The target is an FHA domain-containing protein, or possibly one domain of it, with the sequence MSIQLADYGDAQLERGIPGLEADNGPNSIVNRRNASTAEIDFGVAIAAGADADTAVLPSTGCRIIGLSVRHATMQADKSGNVSYAPKATIPVMEIGRLWAIPKDPVSPGDAVTTDATGALSTGGTIPVPGALWETPAAAGSIARVRINLLPSMPAASSTSKKTTSTQVE

The starting design is a 63-residue minibinder with the sequence SSSEEAREFAERLFDRLYQQFNDEVEREIREEGQITLEDFNRHYEEFLERFEREFERWLRRQQ

A model of the two together, with the target as the first chain:
Amino acid sequence: MSIQLADYGDAQLERGIPGLEADNGPNSIVNRRNASTAEIDFGVAIAAGADADTAVLPSTGCRIIGLSVRHATMQADKSGNVSYAPKATIPVMEIGRLWAIPKDPVSPGDAVTTDATGALSTGGTIPVPGALWETPAAAGSIARVRINLLPSMPAASSTSKKTTSTQVE
Amino acid sequence: SSSEEAREFAERLFDRLYQQFNDEVEREIREEGQITLEDFNRHYEEFLERFEREFERWLRRQQ
Repeated sequence: MSIQLADYGDAQLERGIPGLEADNGPNSIVNRRNASTAEIDFGVAIAAGADADTAVLPSTGCRIIGLSVRHATMQADKSGNVSYAPKATIPVMEIGRLWAIPKDPVSPGDAVTTDATGALSTGGTIPVPGALWETPAAAGSIARVRINLLPSMPAASSTSKKTTSTQVE
Repeated sequence: SSSEEAREFAERLFDRLYQQFNDEVEREIREEGQITLEDFNRHYEEFLERFEREFERWLRRQQ
């Protein structure tokens, strides 16, 4: 019997395990450094920081760049980490599907919104562009989000590249 | 080396069982219409327990 395995699991289970990748479909995950002074949770919206390699929590008028990921690797799950500390590297999903905890009830097809904490919901004031809820959930439960933020093309092109996820939907 | 072999086995086992976890969650959503946070966490904990059991079983076979 190991009390420490139960304690480790209990801390993660109380918060749920948001930020887990929801399948092996096409994805794009890029690393950004947490430039805020606050810890950033798993499975929340991430905004561009002042520098190209940085990320911060959302604010009015920000550019949302993706969702924070919790990798389900043996090392990550054994570490006991529950958030990304200031200056830590955050894996940010730009394209893919992610398990997340909505603040309010959501239904499939609902737009994804966020707030200053990065928490996800629907009907709020800060949109997460290119994202939608794929499964229903009560507030505080778990649902799948699909996100597809198209990268900007170099200045030589004015047309956006059509993504596979747009056609599949 | 035996530690490299163990790491590679653990990584493959973890990936396979993680896919099964996602399949189980997707199945429950399909069958019940949604999944509660409690049931999601239960599936994840069961995945971790299965990983631990299977990895320990494999380690014992290496003796």

The site combines a helical stretch of the target bearing Leu13 and Ile17, a strand bearing Trp99, and loops around Leu20, Ala72 and Ile142. The binder meets it with two helices and their connecting loop. All structures here are models, and the effects on binding are computed estimates that no experiment has tested. Each design is made from, and compared with, the best so far, termed the incumbent.

Changing binder isoleucine 29 to phenylalanine is predicted to destabilize the complex. The ring lies against the target's Trp99 and Thr135, as isoleucine does, but the binder shifts and its Ile35 and Leu37 lose hold of target Ser141. The larger side chain may fit only by displacing the nearby binder loop.

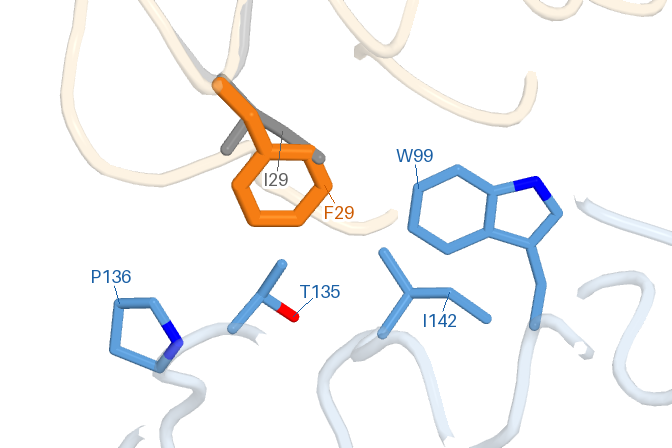
Isoleucine 29 to phenylalanine near Trp99, Thr135, Pro136 and Ile142, with the old side chain gray, the new one orange and target residues blue. Throughout, dashed lines are the polar contacts of just the one model drawn; a bond that most other predictions lack is treated as absent in the text.

With isoleucine 29 to valine, predicted stability is essentially unchanged. The shorter branch keeps target Thr135 but no longer reaches Trp99, while binder Phe55 gains a contact with target Ile3. A little less bulk appears tolerable here, but the starting design remains the incumbent.

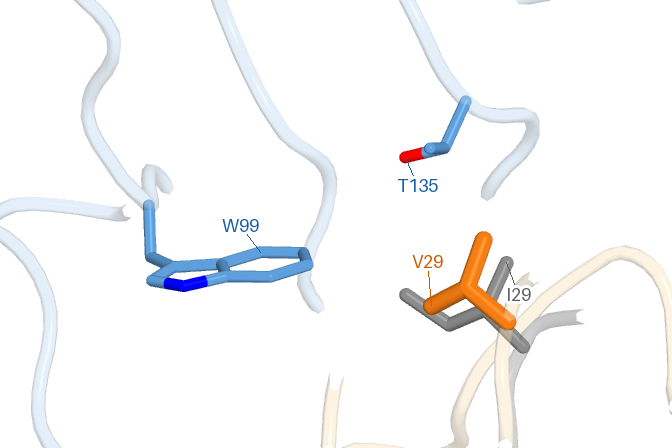
Isoleucine 29 to valine, beside target Trp99 and Thr135.

Together, phenylalanine 14 to histidine and phenylalanine 21 to alanine are predicted to destabilize the complex. Phe14 rests on target Ala72, which the more polar histidine only grazes. The binder moves, and its Asn41 loses a hydrogen bond to the backbone of target Leu13. Position 21 has no stable target contact in either form, but could support the binder's own fold, so either substitution may be responsible.

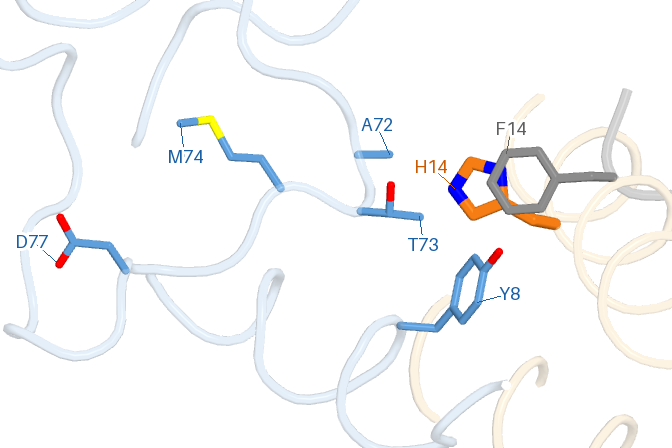
Phenylalanine 14 to histidine, with target Tyr8, Ala72, Thr73 and Met74.

Substituting phenylalanine 40 to asparagine is predicted to destabilize the complex severely. The phenyl ring in the second helix sits among the target's Leu20, Trp99 and Ile142, and with asparagine no reliable binding arrangement emerges. A small amide probably neither fills this hydrophobic patch nor finds partners to replace the water it would shed.

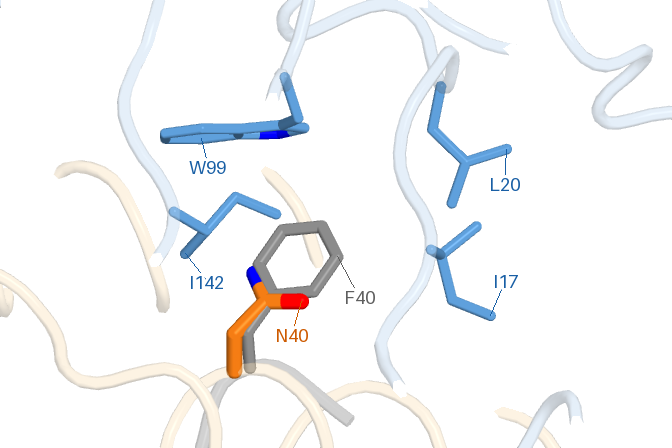
Phenylalanine 40 to asparagine, among target Ile17, Leu20, Trp99 and Ile142.

A less stable complex is predicted for tyrosine 18 to tryptophan. Tyrosine both touches target Ala72 and hydrogen bonds to the backbone of target Glu21. The indole keeps Ala72 and adds Leu20, but loses that bond, and the displaced binder also gives up the bond from its Asn41 to target Leu13. Extra nonpolar surface seems a poor exchange for a well-placed hydroxyl.

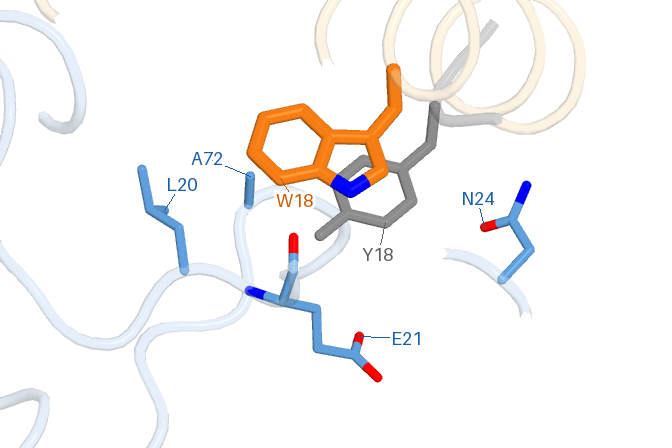
Tyrosine 18 to tryptophan, near target Leu20, Glu21, Asn24 and Ala72.

The design pairing phenylalanine 14 to isoleucine with phenylalanine 40 to valine is predicted to destabilize the complex. Ile14 touches the target's Tyr8, Ala72 and Thr73, while Val40 keeps Ile142 and gains Ile17 but loses Leu20 and Trp99. The binder settles differently, breaking hydrogen bonds from its Asn22, Ile35 and Asn41. Hydrophobicity alone may not replace the shape of the rings, though their separate contributions are unresolved.

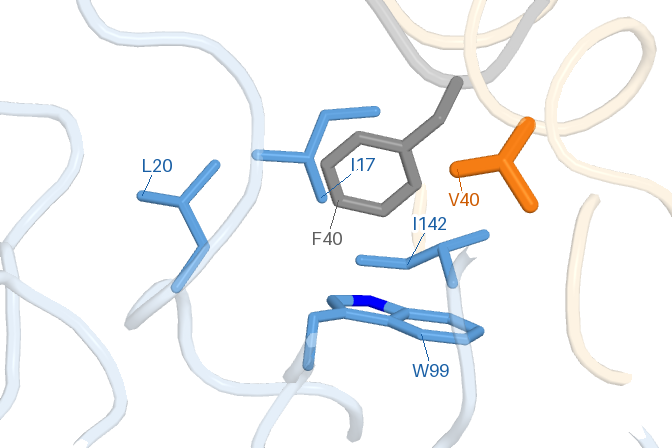
Phenylalanine 40 to valine, with target Ile17, Leu20, Trp99 and Ile142.

Serine 3 to alanine, combined with leucine 48 to tyrosine, leaves predicted stability about where it was. Neither original residue engages the target consistently, nor does the alanine, and the tyrosine merely brushes target Met74. Neither substitution is kept.

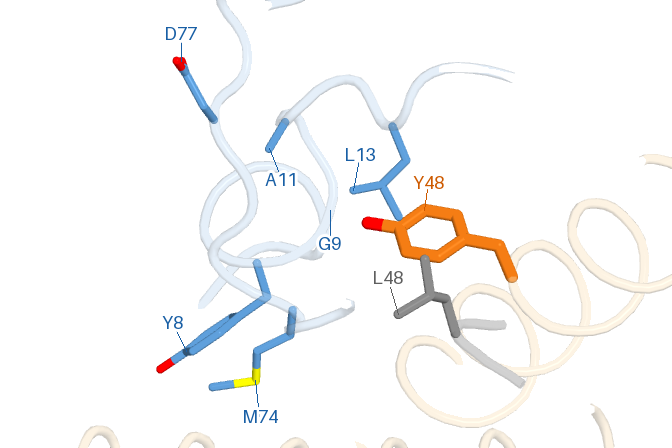
Leucine 48 to tyrosine, near target Tyr8, Leu13, Met74 and Asp77.

Introducing asparagine 22 to lysine along with leucine 48 to methionine is predicted to destabilize the complex greatly, and the binder can no longer be placed with confidence. Binder Asn22 lies against target Ala22 and hydrogen bonds to Trp99, whereas Leu48 has no lasting target contact. This points toward the lysine, although the pair cannot establish it.

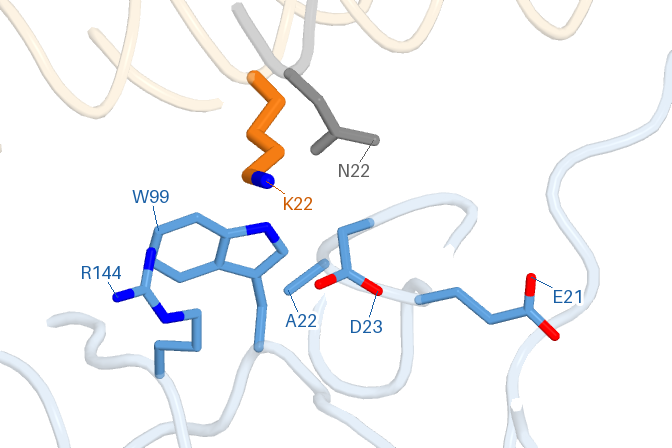
Asparagine 22 to lysine, with target Glu21, Ala22, Asp23, Trp99 and Arg144.

In the connecting loop, isoleucine 35 to methionine is predicted to stabilize the complex. The isoleucine's backbone hydrogen bonds to target Ser141; methionine instead pairs backbone to backbone with target Ile142 and also packs against it. Binder Leu37 moves from the target's Ser141 and Ile142 to Ile101. The flexible, unbranched side chain plausibly lets the loop seat more closely, and this design becomes the incumbent.

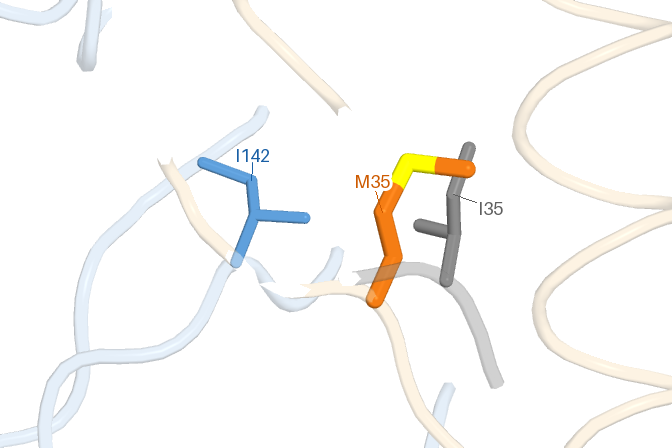
Isoleucine 35 to methionine, beside target Ile142.

Made alone, asparagine 22 to lysine is predicted to destabilize the complex sharply, again leaving no dependable docking. In the incumbent, this asparagine hydrogen bonds to the target's Trp99 and to the backbone of its Glu21 and Ala22. A compact amide can both donate and accept hydrogen bonds, whereas the long, charged lysine can only donate, which likely explains why this substitution suffices for the loss.

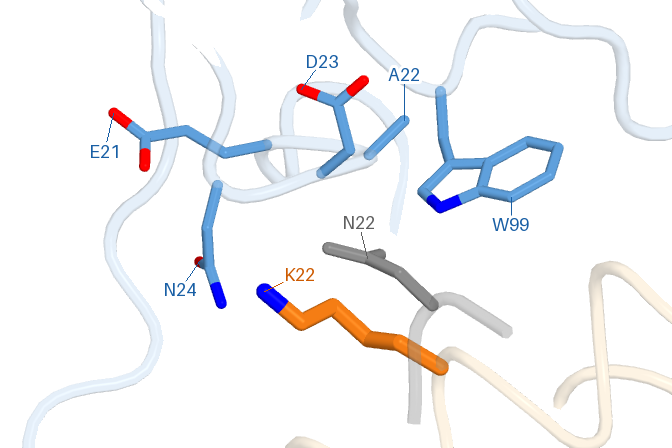
Asparagine 22 to lysine, near target Glu21, Ala22, Asp23, Asn24 and Trp99.

Glutamate 11 to proline makes no appreciable difference to predicted stability. Both residues touch target Met74, suggesting that the charge is dispensable. Proline usually strains a helix, and the contacts do not explain its tolerance here. The incumbent retains glutamate.

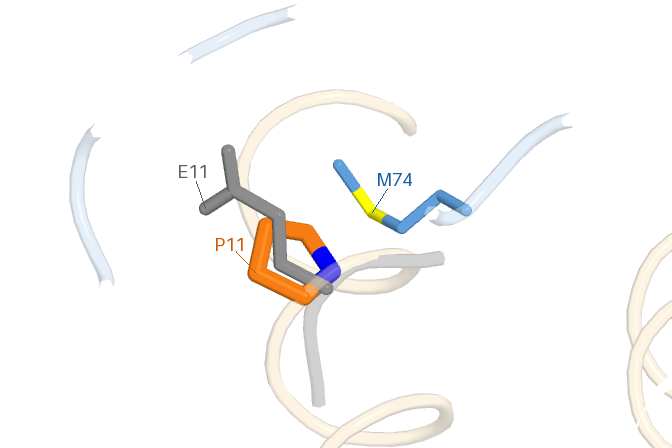
Glutamate 11 to proline, next to target Met74.

A large destabilization is predicted when phenylalanine 14 to leucine accompanies tyrosine 44 to alanine. In the incumbent, Phe14 covers the target's Ala72, Thr73 and Met74, and Tyr44 spans its Ile17, Leu20 and Ala72. The replacements abandon these for target Tyr8 and Leu13 respectively, and binder Met35 stops packing against Ile142. Removing both rings probably hollows out the interface around Ala72, but the cost cannot be apportioned.

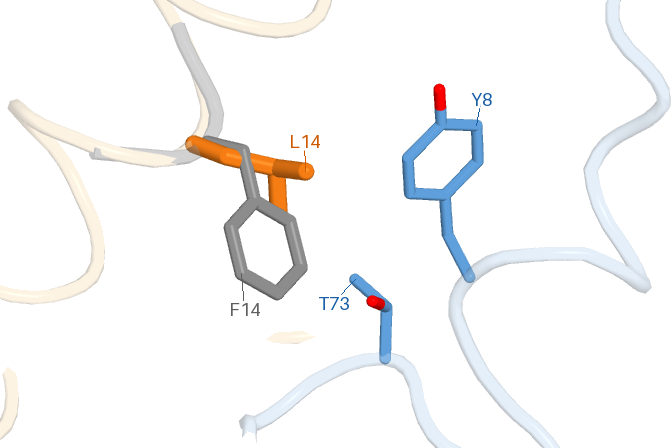
Phenylalanine 14 to leucine near target Tyr8 and Thr73, with the old binder overlaid on the new pose.

On its own, phenylalanine 14 to alanine is predicted to destabilize the complex. The methyl group loses the target loop from Ala72 to Met74 and only skims Met1 and Ile3. This isolates a contribution from the ring, whose broad nonpolar face presumably suits that loop.

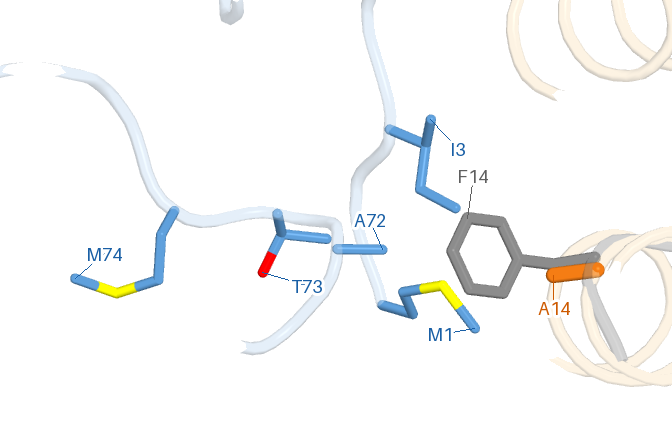
Phenylalanine 14 to alanine, with target Met1, Ile3, Ala72, Thr73 and Met74.

Asparagine 41 to valine is predicted to stabilize the complex. Asparagine hydrogen bonds to the backbone of target Leu13 and Ile17 and touches Gly16. Valine forgoes those bonds and packs against the target's Leu13, Glu14 and Ile17, while binder Leu37 and Phe40 also gain contact with Ile17. This helical face apparently rewards nonpolar packing more than an amide's hydrogen bonds. Val41 joins Met35 in the incumbent.

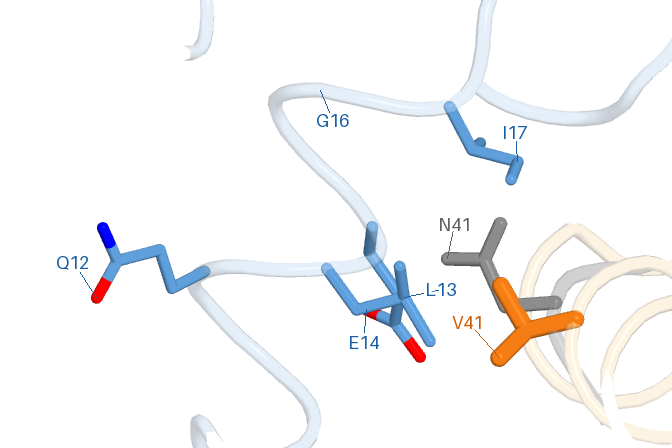
Asparagine 41 to valine, against target Leu13, Glu14, Gly16 and Ile17.

Combining glutamine 34 to asparagine with leucine 48 to tyrosine is predicted to stabilize the complex. The shorter amide preserves a hydrogen bond to the backbone of target Ala138 and adds one to Ser141. Where leucine touches target Leu5, tyrosine reaches Ile3, Thr73 and Ala76 and hydrogen bonds to the Thr73 backbone. Tyr48 brought no gain in its earlier pairing, so the benefit may come from Asn34, from the altered setting, or from both. The two substitutions are carried forward.

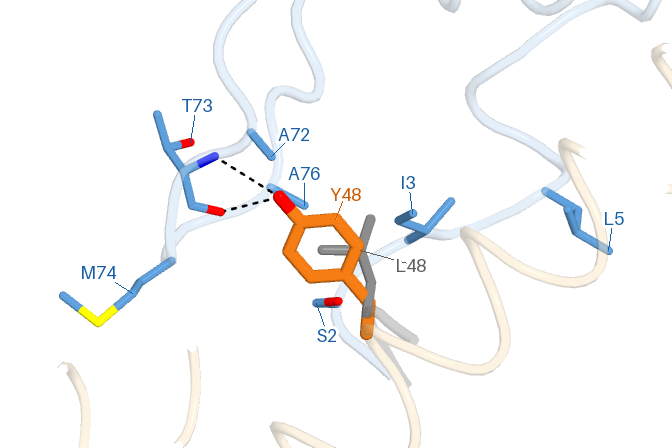
Leucine 48 to tyrosine, among target Ile3, Leu5, Thr73 and Ala76.

Predicted stability holds roughly steady with glutamate 49 to aspartate. Glutamate has no persistent target partner, and aspartate makes only glancing contact with the target's Met1 and Ile3. Shortening an acid at the margin seems to matter little, and the incumbent stands.

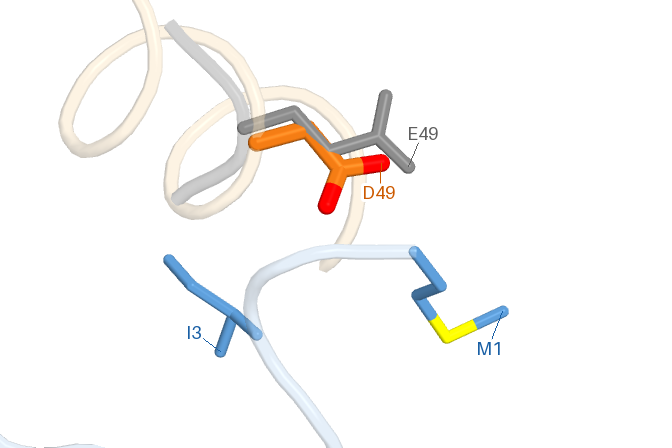
Glutamate 49 to aspartate, near target Met1 and Ile3.

Glutamate 26 to phenylalanine together with isoleucine 29 to valine is predicted to destabilize the complex markedly. Glu26 forms a salt bridge with target Arg144, while phenylalanine finds no regular partner. Ile29 contacts the target's Trp99, Thr135 and Pro136, but valine scarcely reaches Pro136. The binder shifts, and its Asp15 and Asn22 lose hydrogen bonds to target Asn24 and Ala22 respectively. Since valine was tolerated in the starting design, the lost salt bridge is the likelier cause, though it is not tested separately.

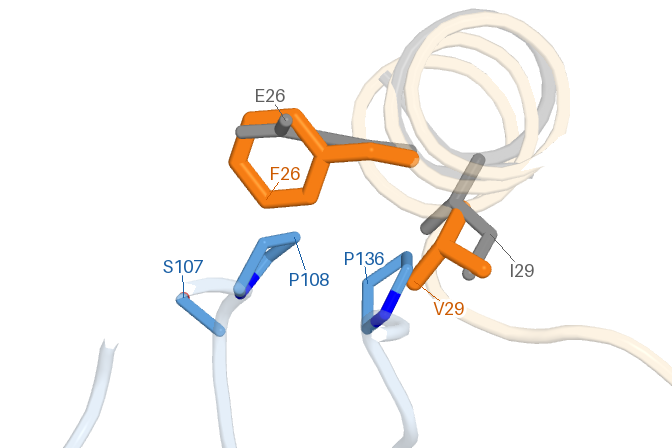
Glutamate 26 to phenylalanine and isoleucine 29 to valine, with target Ser107, Pro108 and Pro136 and the old binder overlaid on the new pose.

The best design overall carries Asn34, Met35, Val41 and Tyr48. It is predicted to form a far more stable complex than the starting design, with a confidently modeled interface, and its sequence is SSSEEAREFAERLFDRLYQQFNDEVEREIREEGNMTLEDFVRHYEEFYERFEREFERWLRRQQ

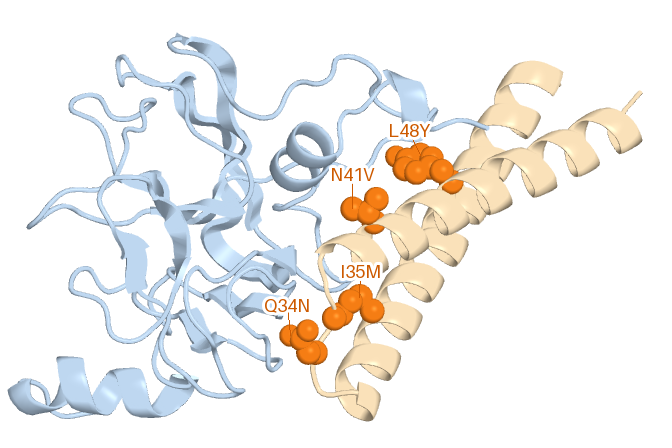
The final complex, with the target pale blue, the binder pale orange and side chains that differ from the start as orange spheres.

For this target, the predictions favor an aromatic center bordered by well-fitted polar contacts. Binder Phe40 covers the target's Leu20, Trp99 and Ile142, while Phe14 and probably Tyr44 secure the region around target Ala72. Tyr18 and Asn22 supply hydrogen bonds to the target's Glu21, Ala22 and Trp99. A small hydrophobe at binder position 41 suits target Leu13 and Ile17, methionine at 35 suits Ile142, and a branched aliphatic residue suits position 29. Asn34 and Tyr48 are supported as a pair, and an acid at 26, facing target Arg144, appears worth retaining. The models disfavor a small polar residue at 40, lysine at 22, removal of the ring at 14, and bulkier aromatics at 18 or 29.